Design review of a minibinder against a Thermofilum SWIM-type domain-containing protein

Target, the SWIM-type domain-containing protein: MQTRDPRENRAIKAVLEKRVKKVKVKTGSGETYFFIVEGSQKEKFYLVIPGLYCSCPDFLFSVRFRKRKEKCYHMMAVDIALKEGKYEEIEMDKDTFLSRIVNTLLGKAPGGSKGRRK

Starting minibinder, 93 residues: QSFEEDAKIFAKMLKQLGMTAKDFAKFLKEKYGLDEENKPDKDGTWELIQDPNDPNKWILRFTDKNGVERFSEPSTNLAYLYGLAAILKLLQQ

This is the structural model for those sequences.
Amino acid sequence: MQTRDPRENRAIKAVLEKRVKKVKVKTGSGETYFFIVEGSQKEKFYLVIPGLYCSCPDFLFSVRFRKRKEKCYHMMAVDIALKEGKYEEIEMDKDTFLSRIVNTLLGKAPGGSKGRRK
Amino acid sequence: QSFEEDAKIFAKMLKQLGMTAKDFAKFLKEKYGLDEENKPDKDGTWELIQDPNDPNKWILRFTDKNGVERFSEPSTNLAYLYGLAAILKLLQQ
Repeated sequence: MQTRDPRENRAIKAVLEKRVKKVKVKTGSGETYFFIVEGSQKEKFYLVIPGLYCSCPDFLFSVRFRKRKEKCYHMMAVDIALKEGKYEEIEMDKDTFLSRIVNTLLGKAPGGSKGRRK
Repeated sequence: QSFEEDAKIFAKMLKQLGMTAKDFAKFLKEKYGLDEENKPDKDGTWELIQDPNDPNKWILRFTDKNGVERFSEPSTNLAYLYGLAAILKLLQQ
């Protein structure tokens, strides 16, 4: 049995499930584009900058902090999607995009987090 | 290996959206109720500490230069805690 990197299998699955999105974000005077990967829970919205960054916990701990690997599976999924042209294109306004990214960064933080960061 | 590099990448995303730090602070106030008044000084410190009641959970401790400590709820979600720390650090700029 060949070695299997679980991240590679998860990355392929994410591409096949159409979770890799190229998001056109309308700004007041124009538009810009970001790649995201939806989590297996569809409300999760991970920002991916190809070759540089993912907003997911695995990137933070395994790539940046522990330096145990070069990429999380989300970054691998975007690499595959770009190489094969297999990503969905969607459009959203700036406030919606930011809310999805920030909500994911903050997770399902308890509602009491407001005003308690002093 | 600080998490400051990731905060810079996030700030770069904001700039790509045409947003200043003030625009982002306004967004956070309006959407999340985060008030930039009463913020710690720009050199506030933070760390993650293990929850003494649950070894699988962590707590963000944020300390301003006056020694006032603020604590998150315990969480297994480290992305949330680092996102919170990054947002707090951006708000001190």

The site includes a target helix bearing Leu98, Val102 and Leu105, strands bearing Phe34 and Tyr53, and a helical stretch from Pro57 to Phe65. The binder meets this largely hydrophobic surface with three helices. All structures and outcomes here are computed predictions, plausible but unverified by measurement. Each trial edits the best design so far, called the parent sequence. From here on, residues are the binder's unless marked as the target's.

Trial 1 is Leu14Met/Phe27Ala, and computationally this variant binds unfavorably compared with the parent sequence. Phe27, on the second helix, rests against target Asp95, Leu98 and Ser99, while Leu14 only grazes target Leu98. The variant cannot be placed reliably. Losing the aromatic ring is the likelier cause, though the edits are not separated.

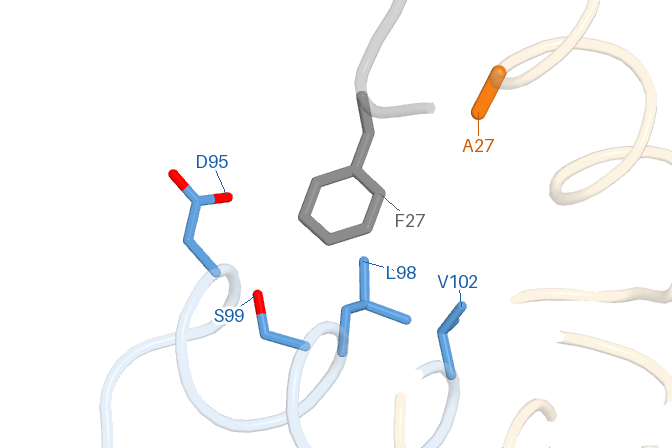
Phe27Ala overlaid on the parent pose, with the old side chain gray, the new one orange and target Asp95, Leu98, Ser99 and Val102 blue. Each close-up shows one of several predicted models, with close polar atoms joined by dashes; the discussion ignores those that don't recur across predictions.

With Asp6Trp/Glu73Val in trial 2, predicted affinity stays about level, and the edits are dropped. On the first helix, Asp6 pairs with target Arg64 and touches target Tyr53. Tryptophan gives up the salt bridge but spreads over target Tyr53, Phe59, Leu60 and Leu105 and hydrogen-bonds to the target Cys54 backbone, so gain and loss may cancel. Position 73 makes no lasting contact either way.

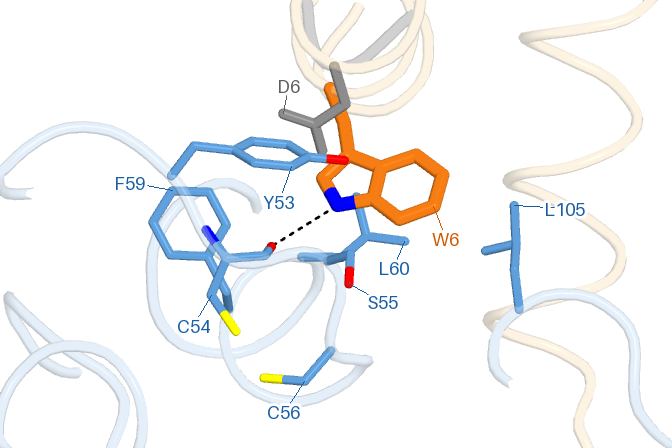
Asp6Trp with target Tyr53, Cys54, Phe59, Leu60 and Leu105.

In the Phe27Arg/Arg70Lys variant of trial 3, modelled binding is weaker than in the parent sequence. No dependable pose emerges. Arg70, on the third strand, has no regular partner to lose, so suspicion falls on putting a charge where Phe27 covers target Leu98.

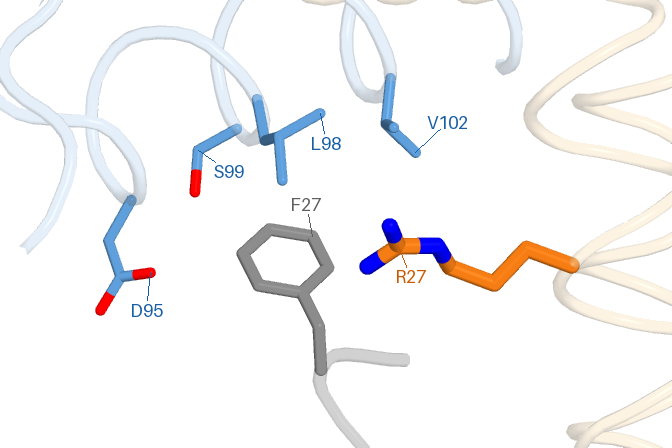
Phe27Arg overlaid on the parent pose beside target Asp95, Leu98 and Ser99.

Carrying Phe27Gly/Tyr32Gln in trial 4, the binder is predicted to be impaired in binding. Tyr32 lies against target Val102, Asn103 and Leu106 and hydrogen-bonds to that helix. The variant's placement is uncertain. It loses two interface rings, and glycine may also loosen the second helix.

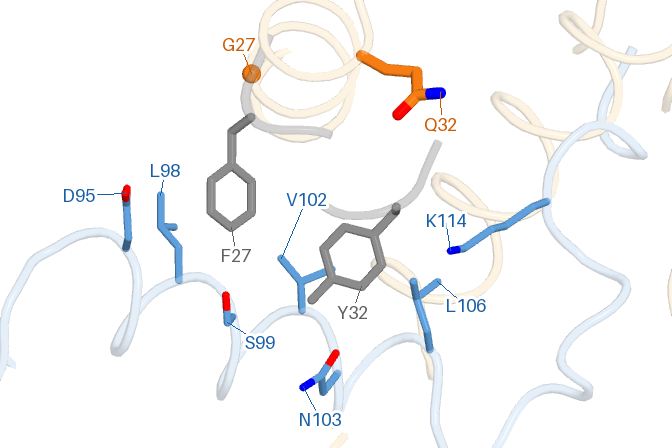
Phe27Gly/Tyr32Gln overlaid on the parent pose along target Leu98, Val102, Asn103 and Leu106.

Of the parent sequence and the Ser72Thr variant in trial 5, the better predicted binder is the variant, which becomes the parent sequence. Neither side chain steadily touches the target, while Phe3 leaves target Phe65 and Tyr32 leaves target Leu106. The contacts do not explain the gain, though threonine's preference for strands may help.

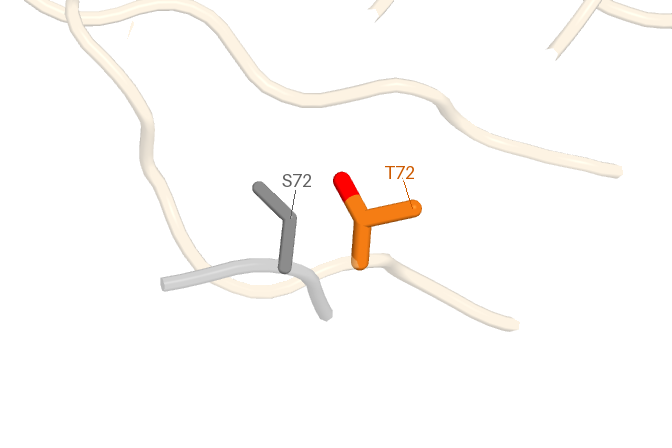
Ser72Thr, with no target residue near enough to draw.

Trial 6 is Phe24Val, which per the model probably lowers affinity sharply. Phe24 reaches from the second helix to target Val102, and the variant finds no trustworthy pose. Valine is presumably too short to fill that space.

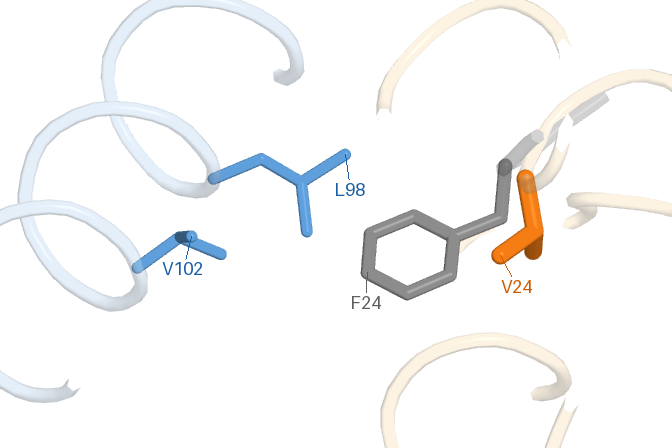
Phe24Val with target Leu98 and Val102.

Trial 7 is Tyr32Val/Ala79Gln, and computationally it binds far more favorably than the parent sequence, so both edits are kept. Val32 sheds the tyrosine's hydrogen bonds but still touches target Val102, now joined by Leu28. On the third helix, Ala79 touches only target Pro57, whereas glutamine reaches target Leu60 and Gly107 and hydrogen-bonds to the target Thr104 backbone. An amide plausibly suits the exposed backbone near the end of that target helix, but this trial cannot divide the credit.

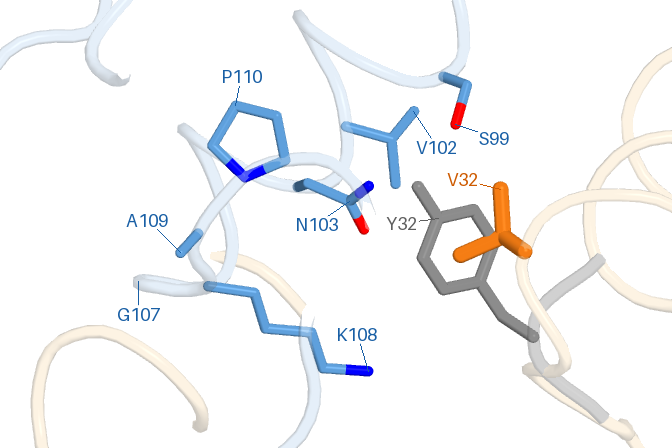
Tyr32Val with target Ser99, Val102 and Asn103.

With Met19Ile/Phe24Met in trial 8, affinity is expected to fall steeply. Met19, in the loop after the first helix, lies against target Lys94 and Leu98. The variant has no credible pose; branching at 19, loss of the Phe24 ring beside target Val102, or both could spoil the fit.

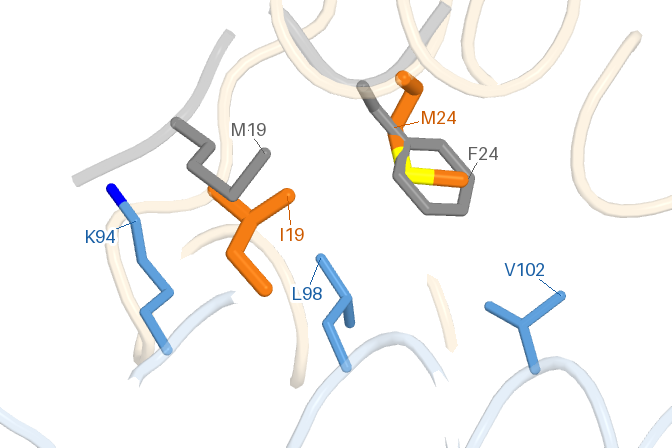
Met19Ile/Phe24Met overlaid on the parent pose by target Lys94, Leu98 and Val102.

In the Glu73Tyr/Gln79Ala variant of trial 9, computed binding is much weaker than in the parent sequence. Alanine falls back to target Pro57, giving up target Leu60 and the bond to target Thr104, and Leu28 leaves target Val102. Position 73 stays unengaged, which points to the missing glutamine.

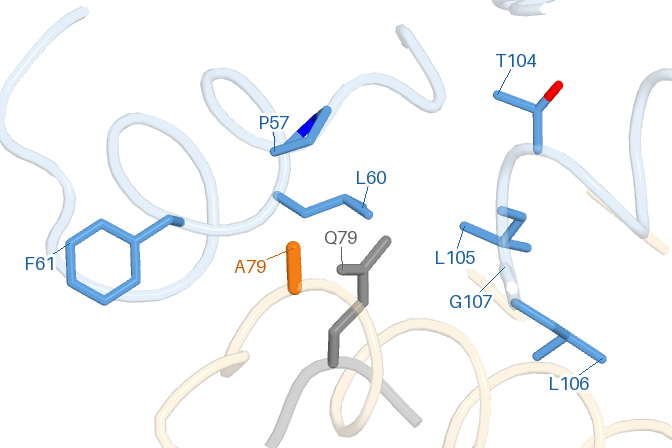
Gln79Ala with target Pro57, Leu60, Thr104 and Gly107.

Carrying Glu73Tyr alone in trial 10, the binder is essentially unchanged in predicted binding, and the parent sequence stands. The tyrosine finds no steady partner. Elsewhere Gln79 adds a bond to the target Leu105 backbone, and Lys31 loses its salt bridge to target Asp95. This result ties the loss in trial 9 to Gln79Ala.

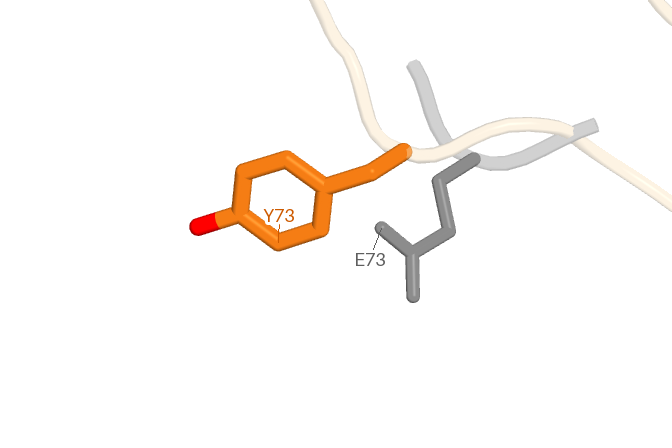
Glu73Tyr, with no target residue within drawing range.

Of the parent sequence and the Leu78Lys/Gln79Ala variant in trial 11, the better modelled binder is by far the parent sequence. Leu78 contacts target Phe61 and Phe65, and lysine keeps only the first. Alanine again forfeits the bond to target Thr104, so the lysine's own cost is unknown.

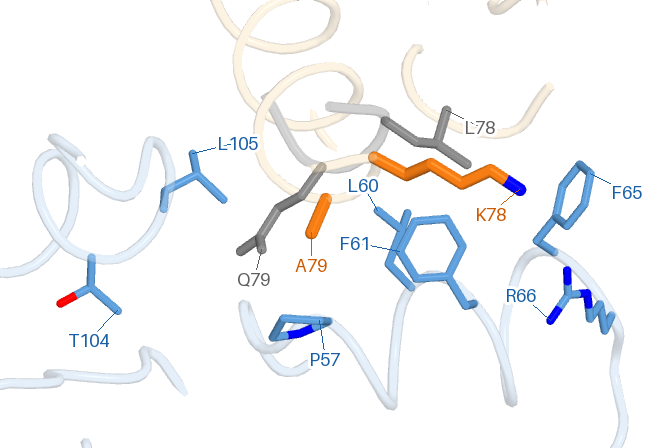
Leu78Lys/Gln79Ala with target Pro57, Phe61, Phe65 and Thr104.

Trial 12 is Phe27Tyr/Lys31Arg, which per the model probably lowers affinity. Arginine preserves the salt bridge to target Asp95. Tyrosine stays on target Leu98 and gains a bond to the target Ser99 backbone, but loses contact with target Asp95. The new bond may not repay the cost of taking a hydroxyl out of water, though the arginine could also contribute.

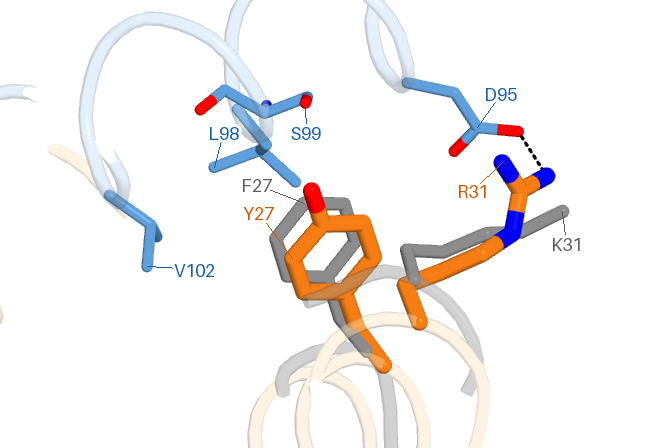
Phe27Tyr/Lys31Arg with target Asp95, Leu98 and Ser99.

Trial 13 is Gln16His/Leu84Asn, and computationally it binds far less favorably than the parent sequence. Gln16 lies on target Phe34 and hydrogen-bonds to target Thr32 and the target Tyr33 backbone. Histidine merely brushes this strand, and the binder shifts. Position 84 hardly reaches target Leu106 in either form, so the lost bonds are the visible explanation, but asparagine may also unsettle the third helix.

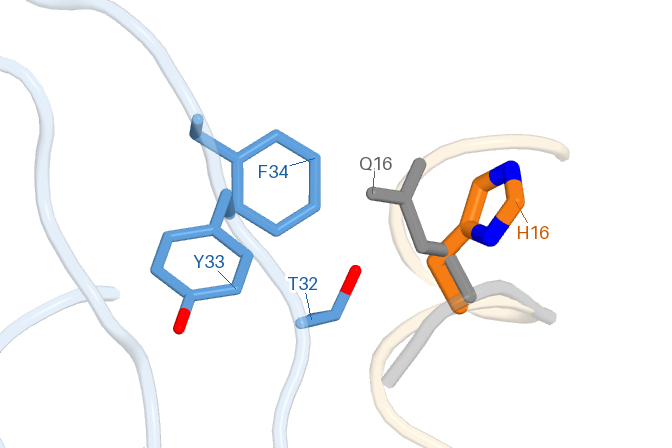
Gln16His with target Thr32, Tyr33 and Phe34.

With Arg70Lys in trial 14, predicted affinity stays put, and the edit is not adopted. Neither residue holds a target contact. Although the parent sequence has changed since trial 3, this supports Phe27Arg as the cause of that loss.

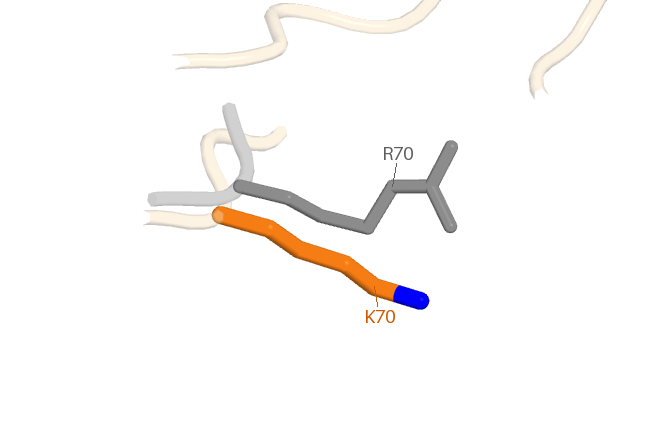
Arg70Lys, with no target residue close enough to show.

In the Arg70Lys/Glu73Tyr variant of trial 15, modelled binding is stronger than in the parent sequence, and both edits are carried forward. The previously unengaged third strand now pairs with the target's C-terminal tail. Lys70 and Thr72 form backbone hydrogen bonds with target Lys118 and Arg116 respectively, Tyr73 lies on target Lys114 and Gly115, and Phe71 meets target Arg117. The salt bridge from Lys31 to target Asp95 is lost. Each edit is neutral alone, so the gain appears to need both, although a backbone bond does not explain why lysine is preferred.

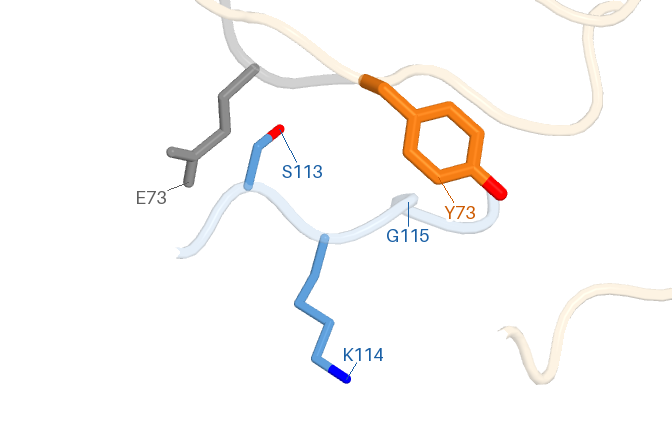
Glu73Tyr with target Ser113, Lys114 and Gly115, the earlier binder overlaid on the new pose.

Carrying Asp6Pro/Met19Arg in trial 16, the binder is predicted to be severely impaired, with no convincing pose. Proline removes the salt bridge to target Arg64 and may distort the first helix. Arginine brings a positive charge to where Met19 meets target Lys94 and Leu98. Either could account for the loss.

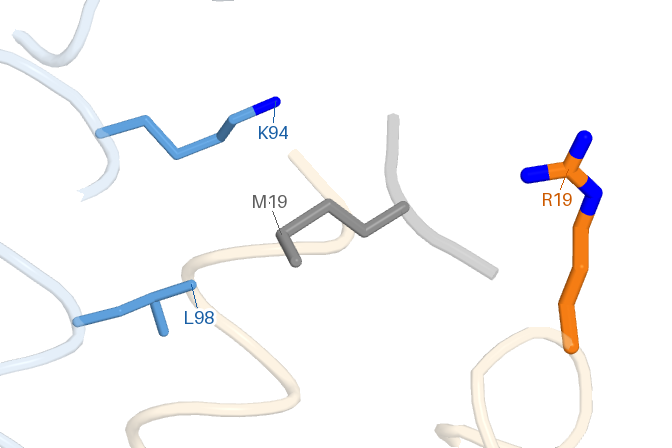
Met19Arg overlaid on the parent pose beside target Lys94 and Leu98.

The best design comes from trial 15 and carries Tyr32Val/Arg70Lys/Ser72Thr/Glu73Tyr/Ala79Gln. It is predicted to bind far better than the starting design, with a confidently modelled interface.

Final sequence: QSFEEDAKIFAKMLKQLGMTAKDFAKFLKEKVGLDEENKPDKDGTWELIQDPNDPNKWILRFTDKNGVEKFTYPSTNLQYLYGLAAILKLLQQ

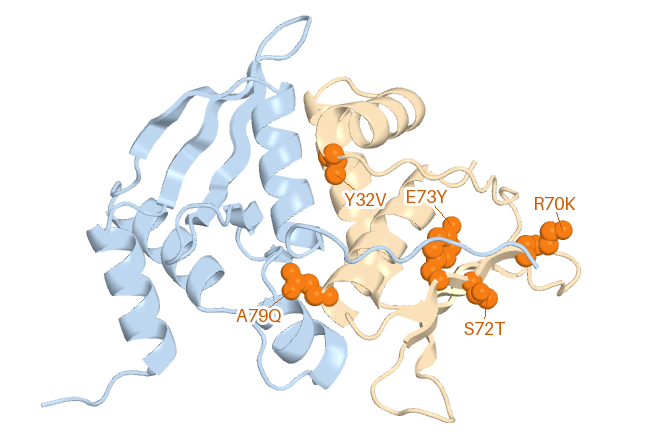
The whole final complex, with the target pale blue, the binder pale orange and side chains that differ from the start as orange spheres.

The predictions favor a binder that covers target Leu98 and Val102 with hydrophobic side chains: methionine at 19 and phenylalanine at 24 and 27, with valine sufficient at 32. Glutamine at 79, bonded to the target Thr104 backbone, is the best-supported polar choice. Gln16 against target Thr32 and Leu78 against target Phe61 and Phe65 also look worth keeping, on evidence from paired edits only. Position 6 appears to accept either a salt-bridging aspartate or a broadly packing tryptophan, and Lys70 with Tyr73, alongside Thr72, engages the target's tail. The predictions most clearly disfavor shrinking Phe24 or Gln79. With less certainty, they also argue against replacing Phe27, placing a branched or positive residue at 19, and putting proline in the first helix.